# Reshaping a minibinder against a nitrite reductase subunit

Our target is the small subunit of assimilatory nitrite reductase [NAD(P)H] from Paenibacillaceae.

Here is its sequence: MLHPVAEQLVCFYEIGNIDDFPKKVGRVVCVEETEVALFRLDDDQFYAVANRNPHPRGGTLVDGIVSDLFLYDPLYDWKISLVDGTVQAPDRGQVEVYPVVVEGKTVKLGLPACDNFLS

And here is the starting minibinder, 66 residues long: MKKELKDLLDKAYNILKEMEGPTLEEAYKALKNIIIKELGPEEYSENALELWKEFKEKTKDIVKDQ

Computed backbone of the complex, before any changes:
């Protein structure tokens, strides 16, 4: 079952317009020192994952190949879910995923924790 | 596979063949770059898994990290 757990505070940052992002080709987005690989899919849905390859040899994910809702790593042949960031069997790993919201033509990236109390 | 994609596989192969001891990463980037340059990112992304599978096989004798 999927039910809401206690939700983390999320702040959304404007990262561009829909027209800035070609479909199925990753783009690097840096916000608050978090480097994210952003992917736009055919139905104008966006998926965002940390731009850090979970493979022990490291690297980035932005150059990965998108097919359906999976990101394929061409160098190590790992398959990663864009939906939940899980590395598919037989491999193991996890990549942080981030929410993306489109408002009008504006694309916004959600990051955990805003410092809004003491500011 | 479309003829224009097959022609670009051949162009990428020739680029890679001129390199001394190309790595798997260099092979992938050569393929990705030429397809994106000639046909754009959407044509690349629609065909990328098939193109990479075929190009990896085509270049296995000249790539060091296969």
């Amino acid at each position: 079952m999927l039910h809401p757990v206690a939700e983390q505070l999320v702040c959304f940052y404007e990262i561009g317009n829909i027209d800035d992002f070609p479909k199925k080709v990753g783009r690097v987005v840096c916000v608050e020192e978090t480097e994210v690989a952003l992917f736009r899919l055919d139905d104008d849905q966006f998926y965002a994952v940390a731009n850090r390859n979970p493979h022990p040899r490291g690297g980035t994910l932005v150059d990965g190949i998108v097919s359906d809702l999976f990101l394929y790593d061409p160098l190590y042949d790992w398959k990663i879910s864009l939906v939940d960031g899980t590395v598919q069997a037989p491999d193991r790993g996890q990549v942080e995923v981030y929410p993306v919201v489109v408002e009008g033509k504006t694309v916004k990236l959600g990051l955990p924790a805003c410092d809004n109390f003491l500011s | 596979m479309k003829k224009e994609l097959k022609d670009l596989l051949d162009k990428a192969y020739n680029i890679l063949k001129e390199m001394e001891g190309p790595t798997l990463e260099e092979a992938y980037k050569a393929l990705k770059n030429i397809i994106i340059k000639e046909l754009g990112p959407e044509e690349y992304s629609e065909n990328a898994l098939e193109l990479w599978k075929e190009f990896k096989e085509k270049t296995k004798d000249i790539v060091k990290d296969q």

Every structure and every effect on binding here is a computed prediction, not a measurement.

## P41→I/L49→M

We begin with P41→I/L49→M, and predicted affinity is lower than for the starting design, which remains the current lead. Both positions sit on the binder's third helix. P41 rests against target P22 and V25, while L49 lies against target I65 and Y72, both in strands. After the swaps, the binder has no reliable placement on the target. Methionine is more flexible than leucine and may fit that surface less snugly, but this step alone cannot tell us which swap is responsible.

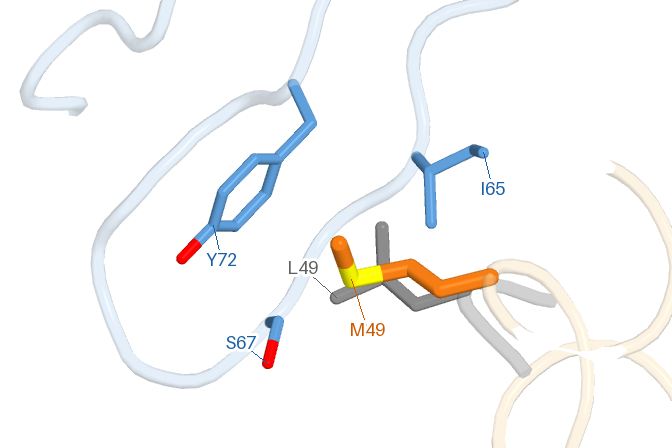
Here is L49→M beside target I65, S67 and Y72, with the old side chain gray, the new one orange and the target's residues blue. Dashes in these pictures mark polar contacts in a single prediction; a bond that most other predictions lack is treated as absent in the text.

## W52→F

In the W52→F variant, predicted recognition of the target is poorer. W52, on the third helix, presses against target I65 and P74 and hydrogen-bonds to the P74 backbone. Phenylalanine is still aromatic, but it is smaller and has no ring NH to donate. The modelled complex becomes uncertain, and either difference could be the reason. We keep the tryptophan.

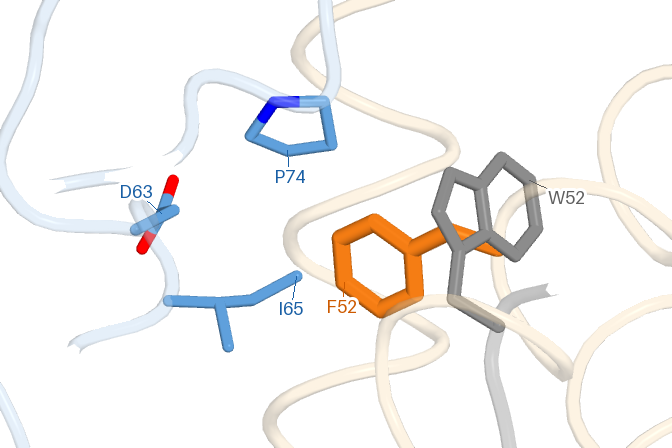
W52→F is shown with target D63, I65 and P74.

## E25→V/A48→R

E25→V/A48→R is predicted to make the design bind far worse. In the current lead, E25 on the second helix touches target L75, and A48 on the third sits against target I65. The variant finds no convincing position. A long, charged arginine may be hard to accommodate where a methyl group meets a hydrophobic surface, though the valine could share the blame. Both swaps are dropped.

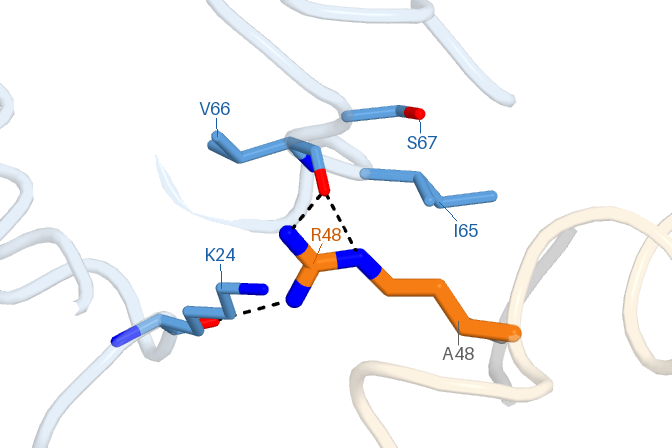
Around A48→R we see target K24, I65, V66 and S67.

## K32→E

For K32→E, computed binding is far lower. K32, on the second helix, forms a salt bridge with D63 in a target loop. With glutamate there, the prediction no longer settles on a binding mode. The likely explanation is electrostatic: we have exchanged an attraction for a repulsion between acids. The lysine stays.

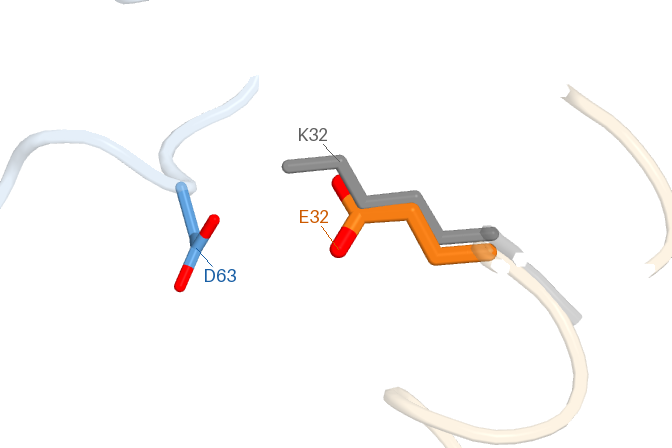
K32→E appears near target D63, with the variant laid onto the earlier design's pose.

## P41→Y

The binder with P41→Y is predicted to underperform the current lead, so we set it aside. Proline offers target P22 and V25 a compact, nonpolar ring, and the tyrosine variant cannot be placed with confidence. Perhaps its much larger ring and polar hydroxyl suit this loop poorly.

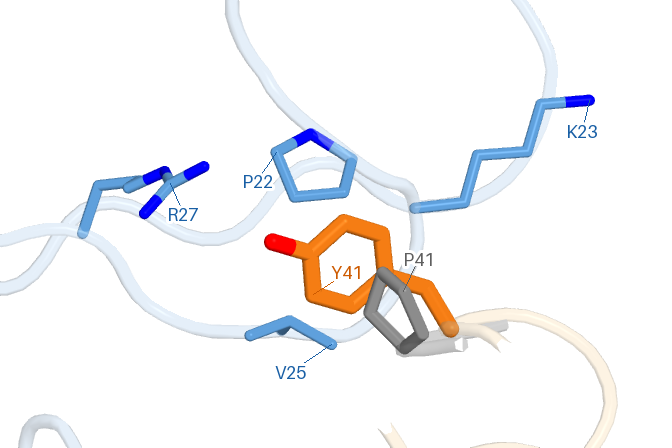
This is P41→Y alongside target P22, K23, V25 and R27.

## P41→I

With P41→I alone, predicted affinity is similar to that of the current lead. Isoleucine touches target P22 and V25 just as proline does, so a modest aliphatic side chain seems sufficient here. That also points to L49→M, alone or in combination, as the trouble in our first step. With nothing gained, proline stays.

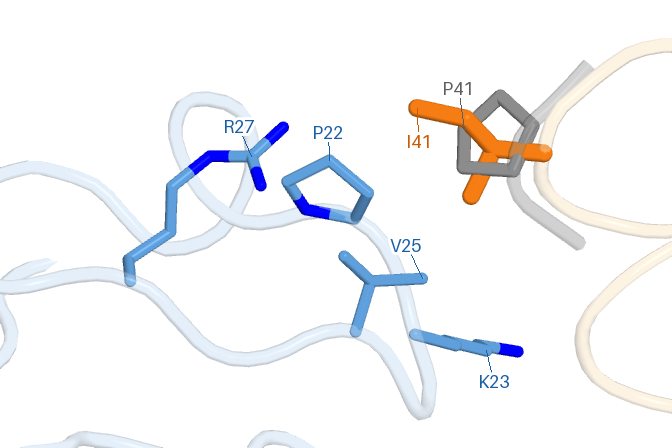
P41→I is drawn with target P22, K23, V25 and R27.

## E25→W/P41→I

In the E25→W/P41→I variant, modelled recognition is far poorer, and the pair is discarded. The original residues touch target L75 and the target's P22 and V25, respectively, but the new complex is too uncertain for us to read contacts. Since P41→I is tolerated alone, suspicion falls on the tryptophan. Having a leucine nearby need not mean there is room for an indole.

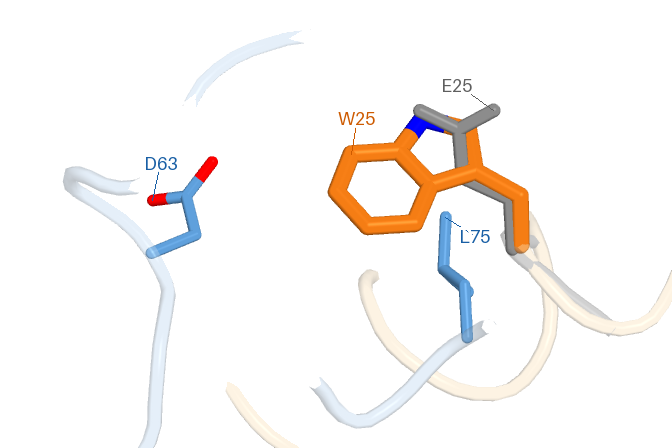
E25→W is seen with target D63 and L75, the variant superimposed on the earlier design's pose.

## L24→A

L24→A is expected to make the design bind worse. Binder L24, on the second helix, meets target L75, leucine against leucine. Cut back to alanine, it leaves the binder without a well-defined position, plausibly because a methyl group cannot reach far enough to keep that hydrophobic contact. The current lead is unchanged.

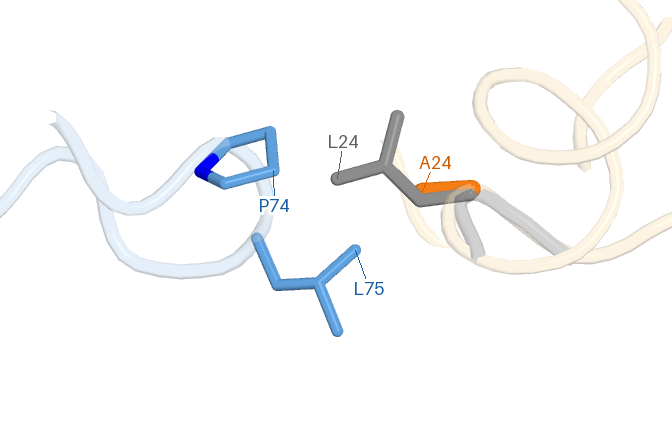
Here is L24→A by target P74 and L75, with the variant placed on the earlier design's pose.

## D65→E

For D65→E, predicted binding holds steady. Binder residue 65 lies in a loop at the end of the chain, and neither acid makes lasting contact with the target. The swap keeps the charge and adds only a methylene, which fits the lack of effect. It is not carried forward.

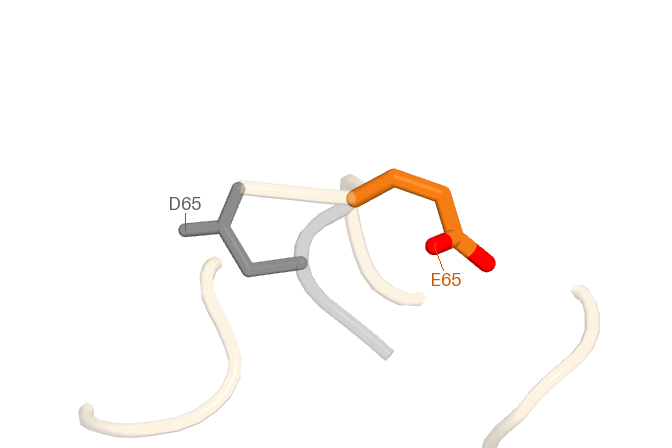
D65→E is shown with the old binder laid onto the new pose and no target residue near enough to draw.

## K56→E

The binder with K56→E is predicted to fall far short of the current lead. K56, on the third helix, makes a salt bridge to D77 on a target strand, and the glutamate variant yields no trustworthy complex. As at binder position 32, putting an acid opposite a target aspartate probably turns attraction into repulsion. We keep K56.

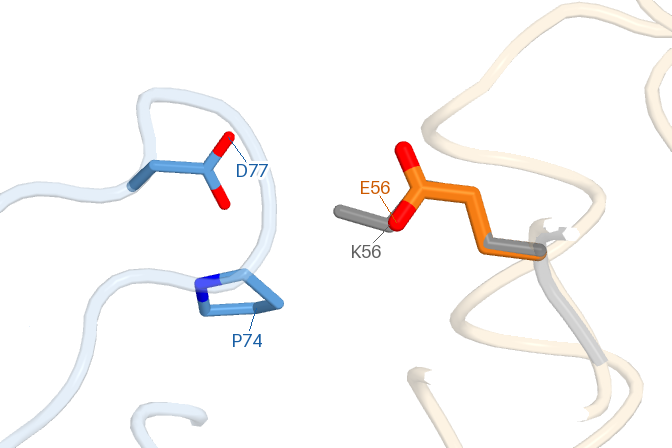
K56→E appears with target P74 and D77, the variant overlaid on the earlier design's pose.

## L24→R

With L24→R, predicted affinity is higher, and this variant becomes the current lead. Leucine only rests against target L75. Arginine keeps that contact, hydrogen-bonds to the backbone of target P74 and L75, and forms a salt bridge with target D77. Think of arginine as a greasy stem with a charged tip. The stem apparently does the leucine's job, while the tip reaches polar groups that leucine cannot use.

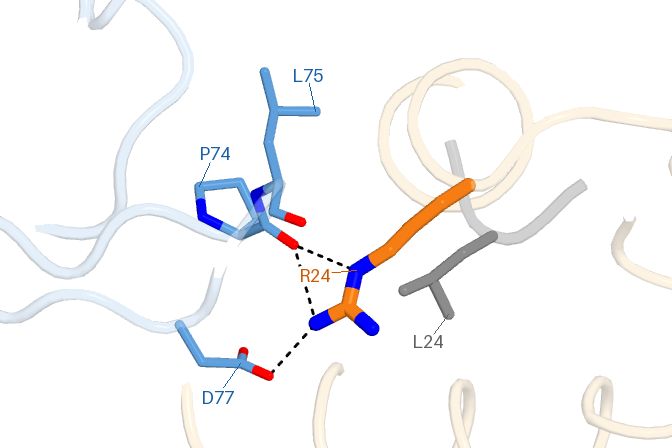
We see L24→R with target P74, L75 and D77.

## S45→A

In the S45→A variant, now on the R24 background, predicted recognition is intact. S45, on the third helix, lies against target K24, and alanine does the same. The serine hydroxyl therefore seems dispensable, but removing it brings no advantage, so serine remains.

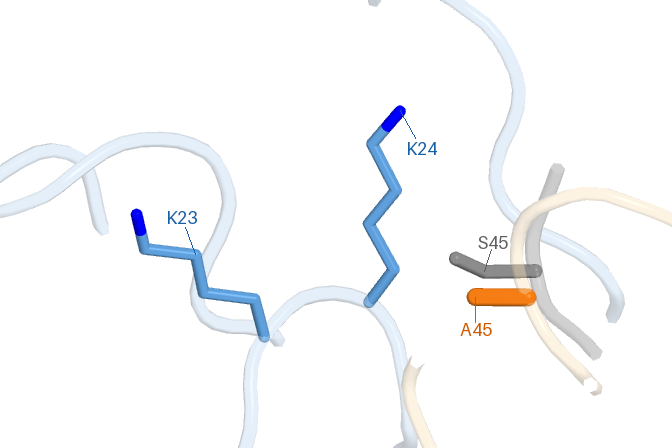
S45→A is pictured beside target K23 and K24.

## A48→I/L49→G

A48→I/L49→G makes the design bind far worse in the prediction, and we drop it. I48 still touches target I65, but G49 loses the leucine's hold on target I65 and Y72. Elsewhere, binder Y44 picks up target V25, and binder R24 loses its hydrogen bond to the target L75 backbone. Glycine removes hydrophobic surface and tends to loosen helices, so it is a natural suspect, although crowding by the isoleucine may contribute.

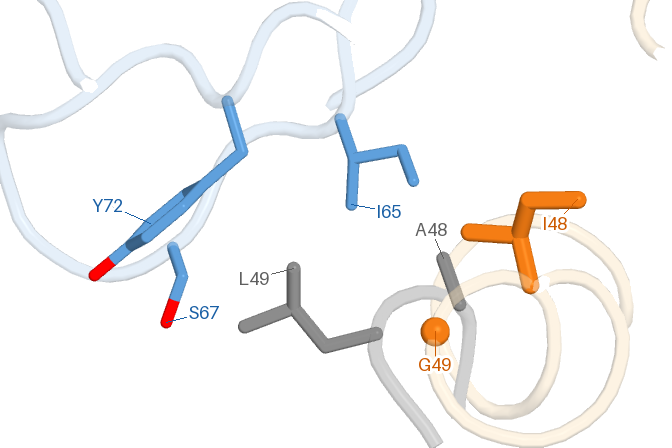
A48→I/L49→G is shown with target I65, S67 and Y72.

## S45→G

For S45→G, computed binding is about the same. Where serine sits against target K24, glycine only grazes target K24 and V25. Meanwhile, the neighbouring binder residue E46 gains a salt bridge to that lysine, which may offset the lost packing. The current lead keeps its serine.

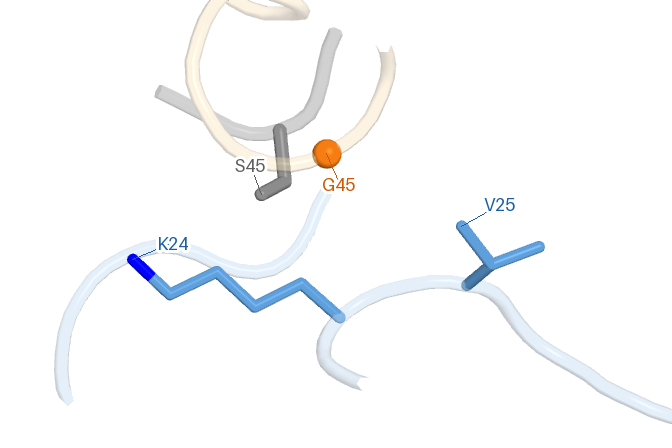
This view shows S45→G with target K24 and V25.

## E25→K

The binder with E25→K is predicted to match the current lead, so the swap is not adopted. Lysine leans on target L75 as glutamate does. Notice the contrast with binder positions 32 and 56: here, reversing the charge is tolerated. The contact probably relies on the slender aliphatic stretch that both side chains share and tryptophan lacks.

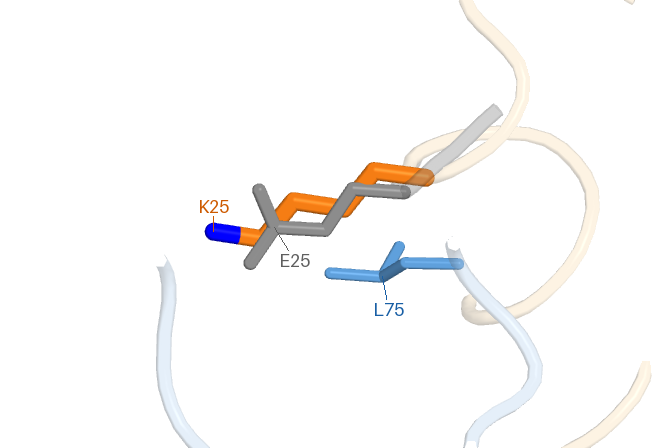
E25→K is drawn next to target L75.

## L5→F/Y44→W

With L5→F/Y44→W, predicted affinity is higher, and both swaps join R24 in the current lead. Position 5, on the first helix, has no persistent target contact before or after. On the third helix, Y44 only brushes target I65, whereas W44 settles against it. Binder K32 also gains a hydrogen bond to the target D63 backbone, while binder P41 loses touch with target P22. A broader ring covering a hydrophobic strand residue is an attractive explanation, but neither swap is tested alone, and F5 could act through the binder's fold.

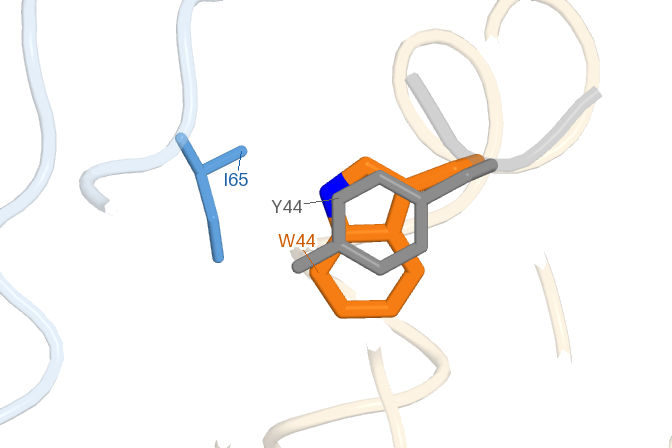
Here we have Y44→W and target I65.

## R24→F

In the R24→F variant, predicted recognition is far poorer. Phenylalanine still contacts target L75, but the hydrogen bonds to the target P74 and L75 backbone disappear, along with the salt bridge to target D77. Farther away, binder K32 loses its bond to the target D63 backbone, and binder W44 comes off target I65. This suggests that arginine's polar tip helps seat the whole binder, and we retain it.

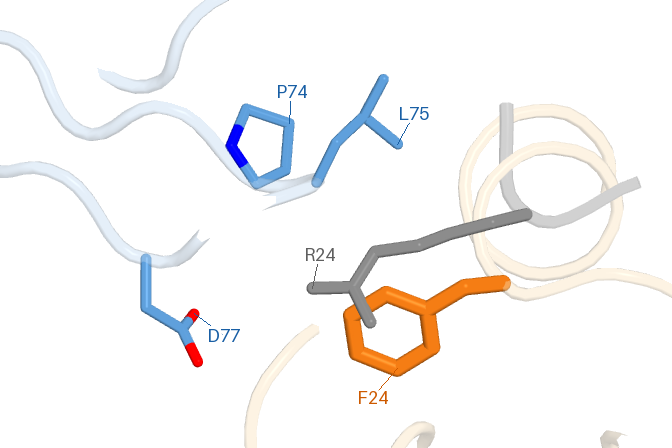
R24→F is displayed among target P74, L75 and D77.

## R24→K/W52→M

R24→K/W52→M is expected to make the design bind far worse, so neither swap survives. In the current lead, R24 engages target P74, L75 and D77, and W52 covers target I65 and P74, now without its earlier hydrogen bond. The variant has no dependable docking arrangement. Lysine keeps the charge but lacks arginine's flat spread of hydrogen-bond donors, and methionine lacks tryptophan's broad face. Either loss, or both, could explain the result.

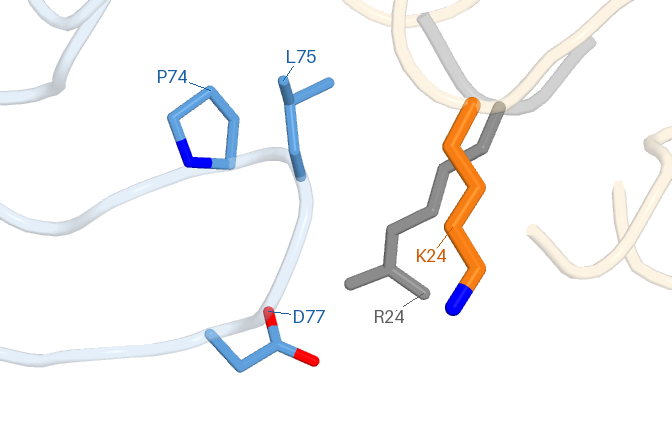
R24→K is shown with target P74, L75 and D77.

## Y28→I

For Y28→I, predicted binding is higher, and the swap enters the current lead. Y28, on the second helix, contacts target D63, I65 and P74 and hydrogen-bonds to the D63 backbone. Isoleucine keeps only the packing against D63 and P74.

The surroundings shift as well. Binder K29 now meets target D63 and binder I36 meets target V25, although binder E25 comes close to the like-charged D63. Backbone hydrogen bonds from binder R24 to target L75 and from binder K32 to target D63 are lost, as is the contact of binder P41 with target V25. A smaller side chain may let the second helix settle differently, but these mixed changes do not clearly explain the gain.

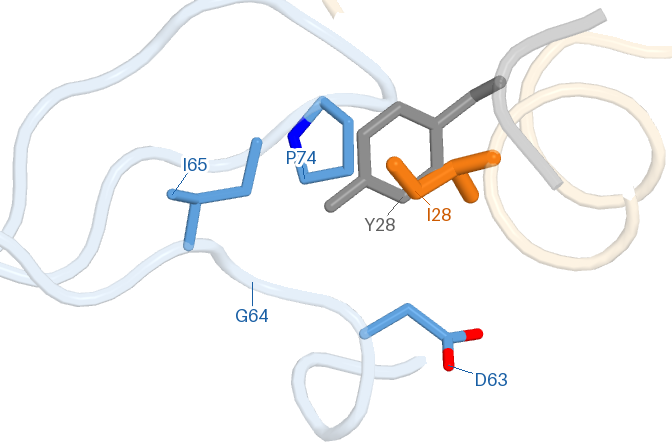
Y28→I appears with target D63, G64, I65 and P74.

## The design with L5→F/L24→R/Y28→I/Y44→W

Our best design overall has this sequence: MKKEFKDLLDKAYNILKEMEGPTREEAIKALKNIIIKELGPEEWSENALELWKEFKEKTKDIVKDQ

It is predicted to bind far better than the starting design, and its interface is modelled with confidence. In this final model, binder K29 joins K32 in salt bridging to target D63, binder E25 hydrogen-bonds to target T60, and binder P41 touches target P22 again. The binder's terminal Q66 lies against target L75 and Y76 and makes a backbone hydrogen bond to target R57.

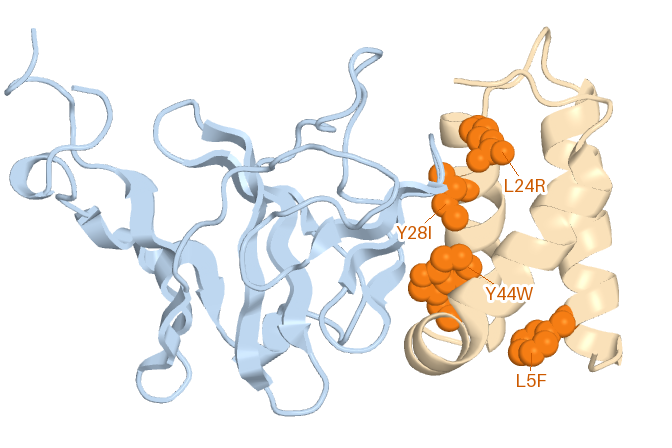
The whole final complex shows the target in pale blue, the binder in pale orange and the side chains that differ from the start as orange spheres.

## What this target wants from a binder

The predictions favor positive charge opposite the target's aspartates: binder K29 and K32 at D63, and binder R24 and K56 at D77. Arginine is the best residue tried at position 24, apparently because it combines packing, backbone hydrogen bonding and charge.

They also favor hydrophobic cover over target I65, Y72 and P74, supplied by binder W44, A48, L49 and W52, with isoleucine preferred to tyrosine at position 28. Remember that the evidence for W44 comes paired with F5. There is some freedom elsewhere in the binder: position 25 accepts glutamate or lysine, 41 proline or isoleucine, and 45 serine, alanine or glycine.

In the binder, the predictions argue against glutamate at 32 or 56, alanine or phenylalanine at 24, tyrosine at 41 and phenylalanine at 52. With less certainty, because those swaps come in pairs, they also disfavor tryptophan at 25, a larger residue at 48 and giving up the leucine at 49.